Researcher: Which surface does this nanobody cover on the target, a bacterial TNase-like domain-containing protein?

The target sequence is: MGMGRLIAGVIAGIATAMPASAEQPCTGTPVQGGTVAAVQDGRTLTLADGREVRLAGIEAPADGDVLRTLVEGQPLRLTGTGEDRYGRLVAYVFRSADTEPVQLALLAAGQARVSARIGAKSCADALLAAELGARKAGLGRWADPNFAPLSSQNLTMISAARGHFALIQGRVLSVRESGATIYVNFGRRWTRDFSVIIPKRARGSFAAAGIDIKTLEHRRIRVRGIVEQRSGPIVQAIAPEQIELID

The starting nanobody is: QVQLQESGGGLVQTGGSLRLSCKASGRTLSTYIVAWSRQAPGKQREFVASIGPSGGSTYYSGSVKGRFTVSRDNAKETVYLQMNDLKPEDSAVYYCAALRILRIGGLRSVDFYWGRGTQVTVSS

Predicted starting complex, target first:
Amino acid sequence: MGMGRLIAGVIAGIATAMPASAEQPCTGTPVQGGTVAAVQDGRTLTLADGREVRLAGIEAPADGDVLRTLVEGQPLRLTGTGEDRYGRLVAYVFRSADTEPVQLALLAAGQARVSARIGAKSCADALLAAELGARKAGLGRWADPNFAPLSSQNLTMISAARGHFALIQGRVLSVRESGATIYVNFGRRWTRDFSVIIPKRARGSFAAAGIDIKTLEHRRIRVRGIVEQRSGPIVQAIAPEQIELID
Amino acid sequence: QVQLQESGGGLVQTGGSLRLSCKASGRTLSTYIVAWSRQAPGKQREFVASIGPSGGSTYYSGSVKGRFTVSRDNAKETVYLQMNDLKPEDSAVYYCAALRILRIGGLRSVDFYWGRGTQVTVSS
């Protein structure tokens, strides 16, 4: 492979290395486990007792073959983060001997992306690191251009992703506040170009993570979330884990 | 800059064993997750195993679980991949990578390095 080294990015300011402080990330509240009856898609399964489980913390394609291979034929341990609006348990899923959730397996293999909303913040770094490793190595689905990050300038691909989860990356042109919204603009044409929007009420969660949103200006970032249309295409960011700095 | 060097590859018969090493120079590995991946000719690179900085968080692909063991010796700045019960389908170039999440102004950023790889060939 010709990609022997990743050039360390230009680091502005003081870099703080993230210690491996979470020995068992994504542990949540224990919930009654069970064995698998069916795998419906890449993040959804049904237990033998009839409970439906959606894997917390990830977005995955419809093909459930890899998930099925990971979980079939063994009892599962669950830690719950609640239920979705359909009554499915939203949970981290563990094979009986494992200390890591199967979500990490899927991410490390390039079969999932970290979702915009991660229920347990202690687990956000572990999930994002597993995703990063797979993405940088081109594993699994990362070879698919519809799975990989889209350029903020590729308005055709962004438009095709409307209503769906995407990763979008590029250089921020400007950060502006208007009304109750902070606009992180990637171009000058607000009715055409891509923006990340951040509600002002979310500023506190970014500040608690040490992020001054204004400092995104002129930085290269990657954002994750559902693509929506306002004046132009947008992703709404309400949590710090939705935004990564790119070198 | 961290530089990673894999070693320990070679030719082995089916059912045999090899131990790969991933050694860092320039900086310590103690704060990094270290991951092994592999690529056979004409195939997409695939995940093999990973180990957290403390050595307690290990993780394996389904194709190698039970046969491969990843471990680390932080005093020697080295991560190992013990490969037992080798099969022809394990033949590949094996790569190690070191990765961690950094915070720059509160924003998550990436610190990621990988080596040149070491060839493993399992003959039938």

Modeller: It covers helices around the target's Ala105 and Ala129, nearby loops, and a strand near the C-terminus, using CDR2, CDR3 and part of its framework. All structures and outcomes here are computed rather than measured. Numbering runs sequentially along each chain, with no antibody scheme.

Researcher: What is the binding outcome of T31V/R103F?

Modeller: A predicted reduction. In CDR3, Arg103 forms a salt bridge with the target's Asp125, whereas phenylalanine only rests against Asp125 and Lys121, and the binder shifts. CDR1 position 31 has no steady contact either way. The lost charge pair is a plausible cause, but the replacements come together.

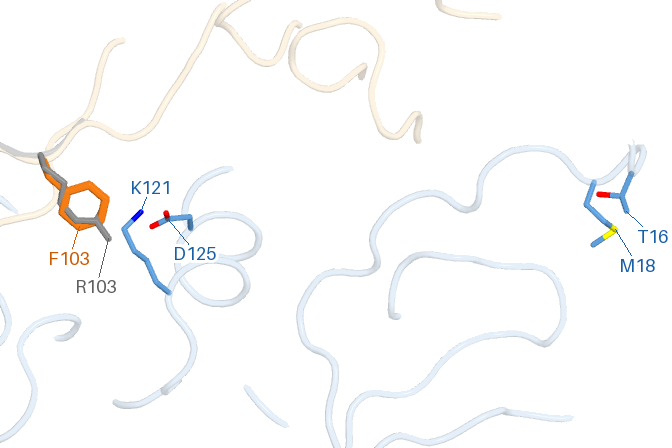
R103F beside the target's Lys121 and Asp125, with the old side chain gray, the new one orange and target residues blue. Here and below, any dashes link polar atoms that lie close in one sampled model; some don't hold up in repeat predictions, and the text doesn't count them.

Researcher: If the binder carries I104L, does binding get stronger?

Modeller: No, it is predicted to weaken. Both side chains at this CDR3 position touch the target's Leu245. With leucine, though, the binder moves, its Ser109 leaves Leu245, and its Lys65 loses a salt bridge to the target's Asp98, although CDR2 gains contacts. Isoleucine's branching close to the backbone may suit the loop better.

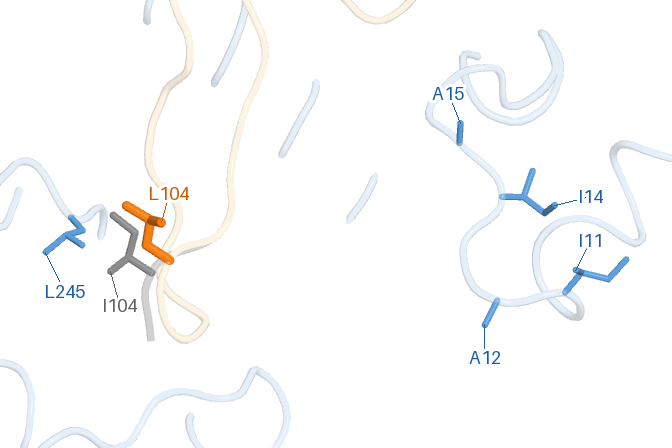
I104L with the target's Leu245, Ile11 and Ile14.

Researcher: I only have budget for candidates that improve binding. Does I101Q qualify?

Modeller: It doesn't; computed binding goes down. Ile101 in CDR3 lies against the target's Ala129. Glutamine keeps that contact and adds a hydrogen bond to the Asp125 backbone, but the binder shifts and its Arg108 leaves the target's Glu241. This helix face seems to favor a nonpolar partner.

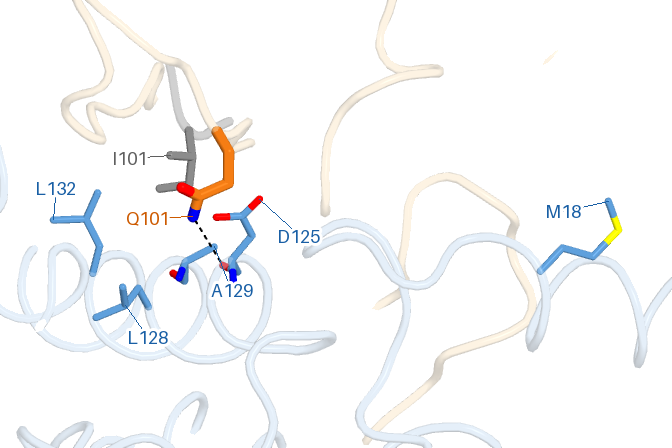
I101Q near the target's Asp125, Leu128 and Ala129.

Researcher: Is the S57N candidate a weaker or stronger partner?

Modeller: Weaker, the prediction suggests. Ser57 in CDR2 hydrogen-bonds to the target's Glu100 and to the backbone of its Glu23. Asparagine makes neither bond and only grazes Glu100 as the binder repositions. The longer amide probably cannot reproduce the small hydroxyl's geometry.

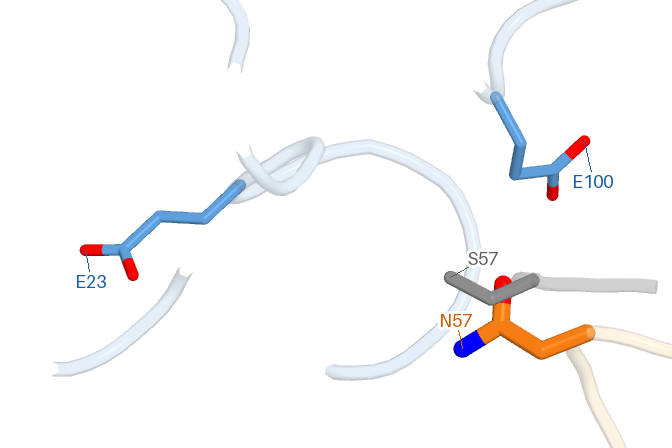
S57N with the target's Glu23 and Glu100.

Researcher: Is L107F worse at binding than the parent sequence?

Modeller: Yes, it is predicted to be worse. Leu107 in CDR3 sits against a hydrophobic patch formed by the target's Ile211, Leu216 and Leu245. Phenylalanine touches the same residues, so the contacts don't explain the loss. A flat ring may simply fit less well.

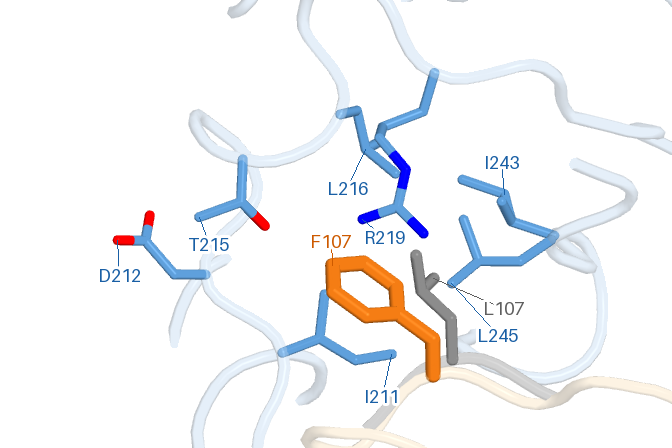
L107F among the target's Ile211, Leu216 and Leu245.

Researcher: What does L102F do to binding?

Modeller: It brings a large predicted reduction. Leu102 in CDR3 has no steady target contact, yet with phenylalanine the binder cannot be placed reliably. No lost contact of its own accounts for that, though the ring might disturb the loop's shape.

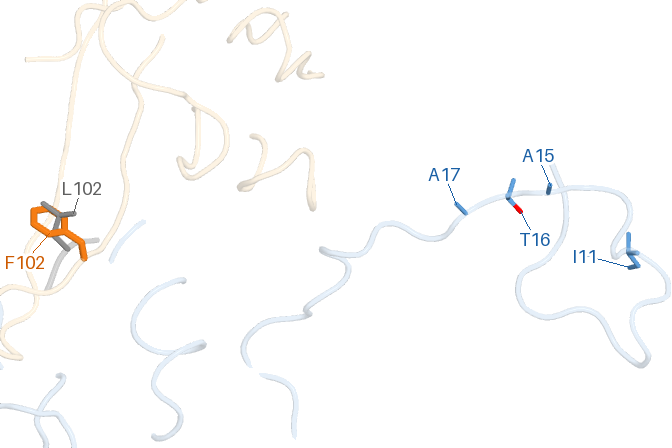
L102F with the target's Ile11, Ala15 and Thr16.

Researcher: Would R108M make binding stronger?

Modeller: No, it is expected to weaken instead. Arg108 in CDR3 forms a salt bridge with the target's Asp125, touches Leu128 and Glu241, and makes a backbone-to-backbone hydrogen bond with Leu245. Methionine keeps that bond and the Leu128 contact, but trades Glu241 for Glu244 as the binder moves. It also loses the salt bridge, so positive charge probably matters in this acidic spot.

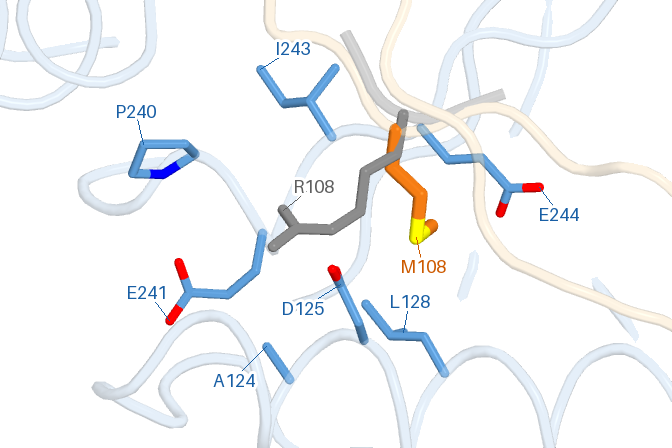
R108M near the target's Asp125, Leu128, Glu241 and Glu244.

Researcher: Does S57K/G106V earn a place in the budget?

Modeller: It doesn't; predicted binding falls sharply. In the parent sequence, Ser57 bonds to the target's Glu23 and Glu100, while Gly106 in CDR3 brushes the target's Ala209, Gly210 and Ile211. The candidate has no dependable bound arrangement. Lysine may be too long despite its complementary charge, or valine may crowd the loop; the effects can't be separated.

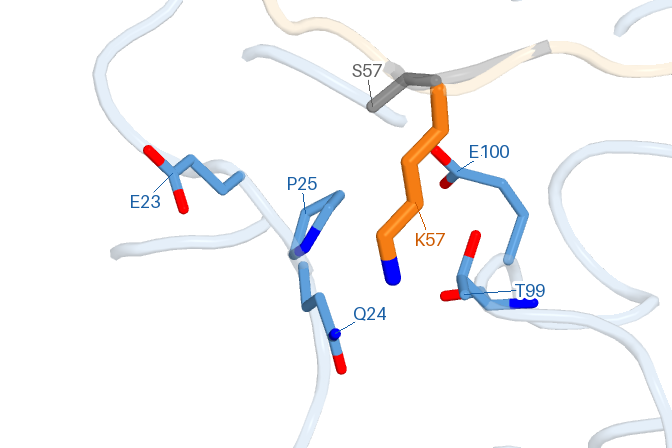
S57K, laid onto the earlier design's pose, near the target's Glu23 and Glu100.

Researcher: Is R100K/R103G a weaker or stronger partner?

Modeller: Much weaker, by prediction, and its placement on the target is uncertain. Arg100 in CDR3 has no steady contact to lose. Glycine at 103 removes the side chain that pairs with the target's Asp125 and may loosen the loop. That fits the earlier candidate lacking Arg103, although neither isolates it.

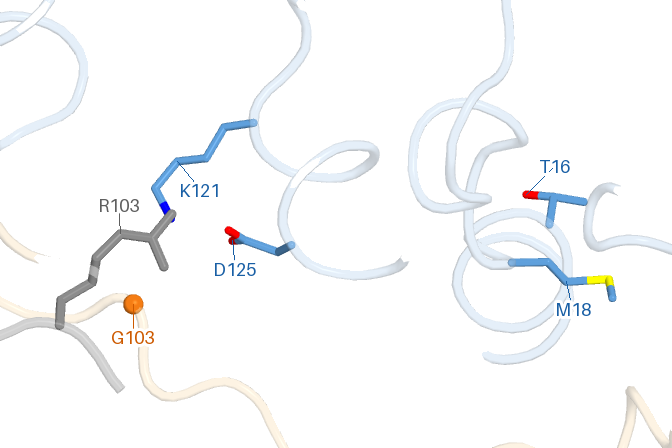
R103G beside the target's Lys121 and Asp125.

Researcher: Is R108Y worse than the parent sequence?

Modeller: Yes, far worse as modelled, with no trustworthy position for the binder. Like methionine, tyrosine cannot replace the salt bridge to the target's Asp125. Its rigid ring may also fit poorly where arginine runs past the target's Leu128 and Glu241, which could explain the larger drop.

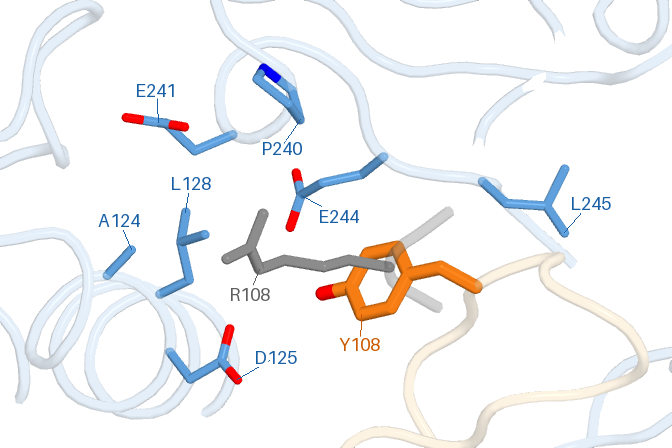
R108Y, laid onto the earlier design's pose, near the target's Asp125, Leu128 and Glu241.

Researcher: What is the outcome of L102I?

Modeller: A predicted improvement, so it enters the parent sequence. Neither side chain touches the target steadily, and the changes lie elsewhere. The binder's Tyr59 gains hydrogen bonds to the backbone of the target's Glu100 and Pro101, and Ser57 settles against Glu100. Meanwhile, Lys65 loses its salt bridge and Arg108 leaves the target's Leu128. Given the phenylalanine result, I infer that this position acts through the shape of CDR3.

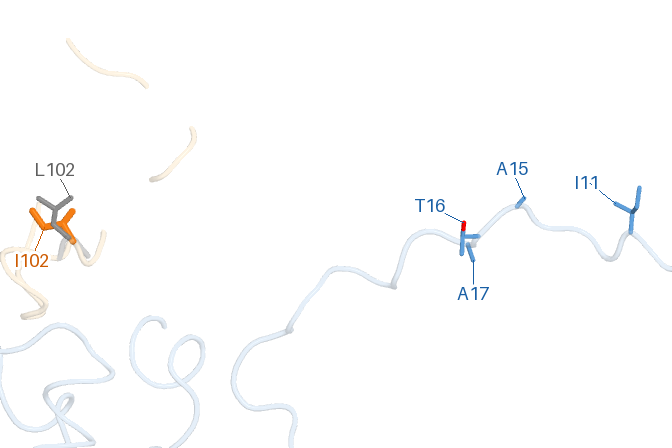
L102I with the target's Ile11, Ala15 and Thr16.

Researcher: If the binder now carries L107Y, does binding strengthen?

Modeller: No, the prediction is that it weakens. Tyrosine keeps leucine's contacts with the target's Ile211, Leu216 and Leu245 and adds Ile243. However, the binder's Tyr59 loses its new backbone bonds, and its Phe47 leaves the target's Ala109. As with phenylalanine, an aromatic ring seems a poorer match for this patch.

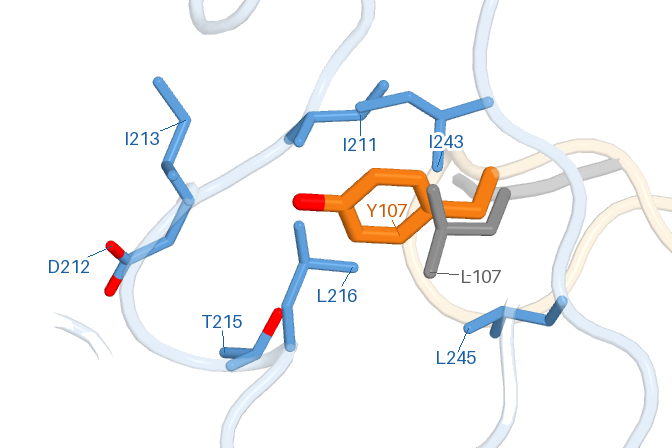
L107Y among the target's Ile211, Leu216, Ile243 and Leu245.

Researcher: Does L99N qualify for the budget?

Modeller: It qualifies; predicted binding goes up, and it is carried forward. In the current parent sequence, Leu99 of CDR3 touches the target's Gly133. Asparagine lies against Leu132 instead, while the binder's Ile33 gains contact with the target's Ala129 and Tyr59 loses contact with Glu100. No new hydrogen bond explains the gain, so it may reflect better seating along the helix.

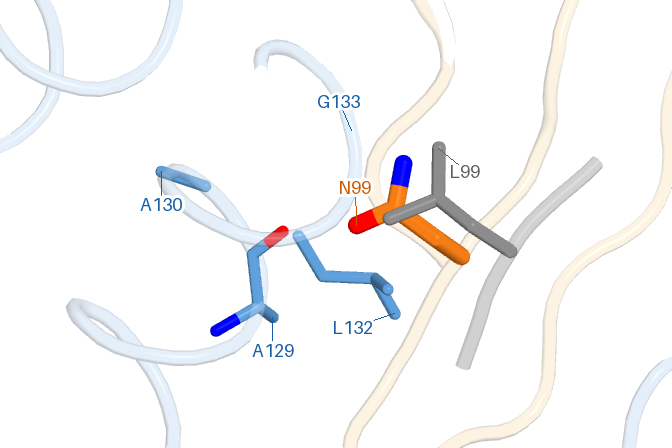
L99N near the target's Ala129, Leu132 and Gly133.

Researcher: Is I33R/Y59N a weaker or stronger partner?

Modeller: Stronger, according to the prediction, and both replacements join the parent sequence. Ile33 in CDR1 touches the target's Ala129 and Ala130; arginine keeps Ala130 and forms a salt bridge with Glu100. In CDR2, Tyr59 at this stage hydrogen-bonds to the target's Asp98, whereas asparagine bonds to Arg95, and both touch Ala105. The new polar pairings suit this charged region, but neither can take the credit alone.

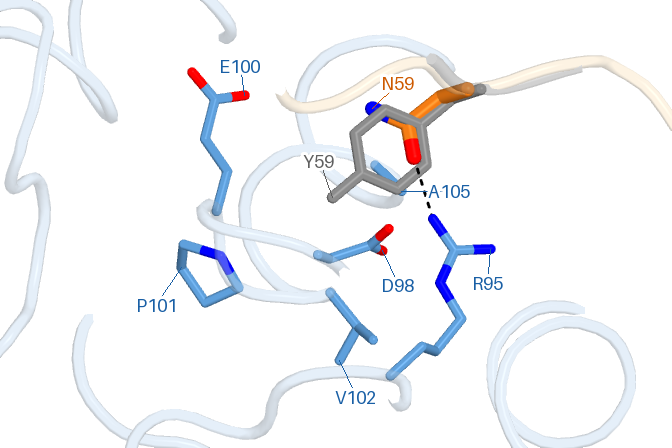
Y59N near the target's Arg95, Asp98, Glu100 and Ala105.

Researcher: Is N99L/F112G worse than the parent sequence?

Modeller: No, their predicted binding is comparable, so the parent sequence stays. Leucine at 99 keeps asparagine's contact with the target's Leu132 and adds Gly133. Phe112 in CDR3 lies against the target's Leu132 and Lys136, while glycine only skims Leu132. The binder shifts, and its Asn59 gains a hydrogen bond to the target's Glu100. Gains and losses may cancel, so this doesn't show that Phe112 is dispensable.

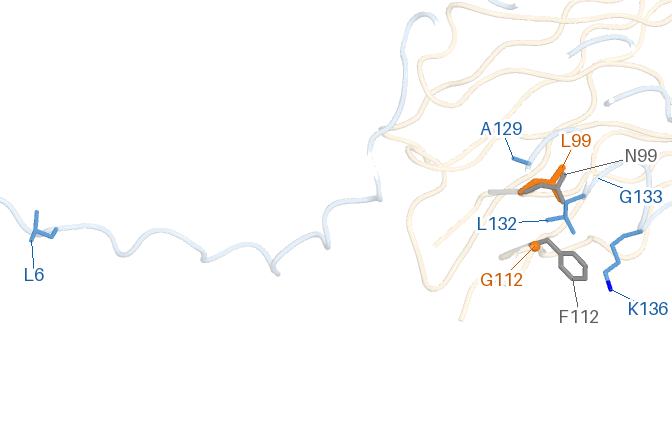
N99L/F112G near the target's Leu132, Gly133 and Lys136.

Researcher: Which design comes out best overall?

Modeller: The one carrying I33R/Y59N/L99N/L102I. Its predicted binding is far better than the starting design's, and its interface is modelled with confidence.

Its sequence is: QVQLQESGGGLVQTGGSLRLSCKASGRTLSTYRVAWSRQAPGKQREFVASIGPSGGSTNYSGSVKGRFTVSRDNAKETVYLQMNDLKPEDSAVYYCAANRIIRIGGLRSVDFYWGRGTQVTVSS

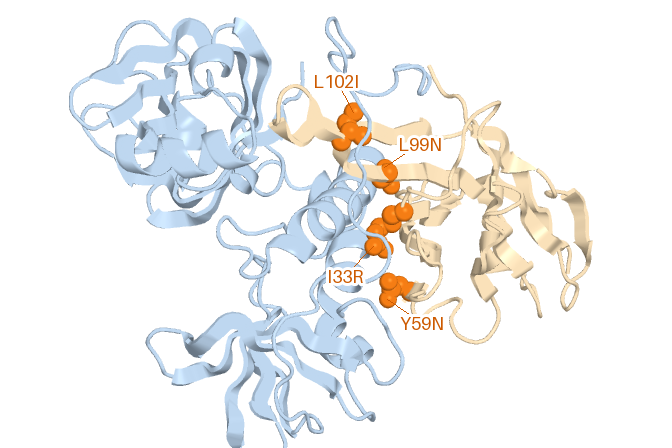
The final complex, with the target pale blue, the binder pale orange and side chains that differ from the start as orange spheres.

Researcher: So what does this target want from a binder?

Modeller: The predictions favor positive charge facing the target's Asp125, supplied by Arg108 and, less certainly, Arg103. They favor aliphatic side chains nearby: Ile101 on the helix at the target's Ala129, Ile104 at its Leu245, and Leu107 on its Ile211, Leu216 and Leu245 patch. Isoleucine is preferred at binder position 102, even without steady contact, and asparagine does well at 99.

Around the target's Arg95 and Glu100, they favor Arg33 and Asn59 together, with a small serine at 57. The framework's Gln44, Arg45, Phe47 and Trp114 also meet the target, though no candidate tests them.

The predictions argue against aromatic rings at binder positions 102, 107 and 108, against removing the charges facing Asp125, and against assuming that an added contact or a conservative replacement will help.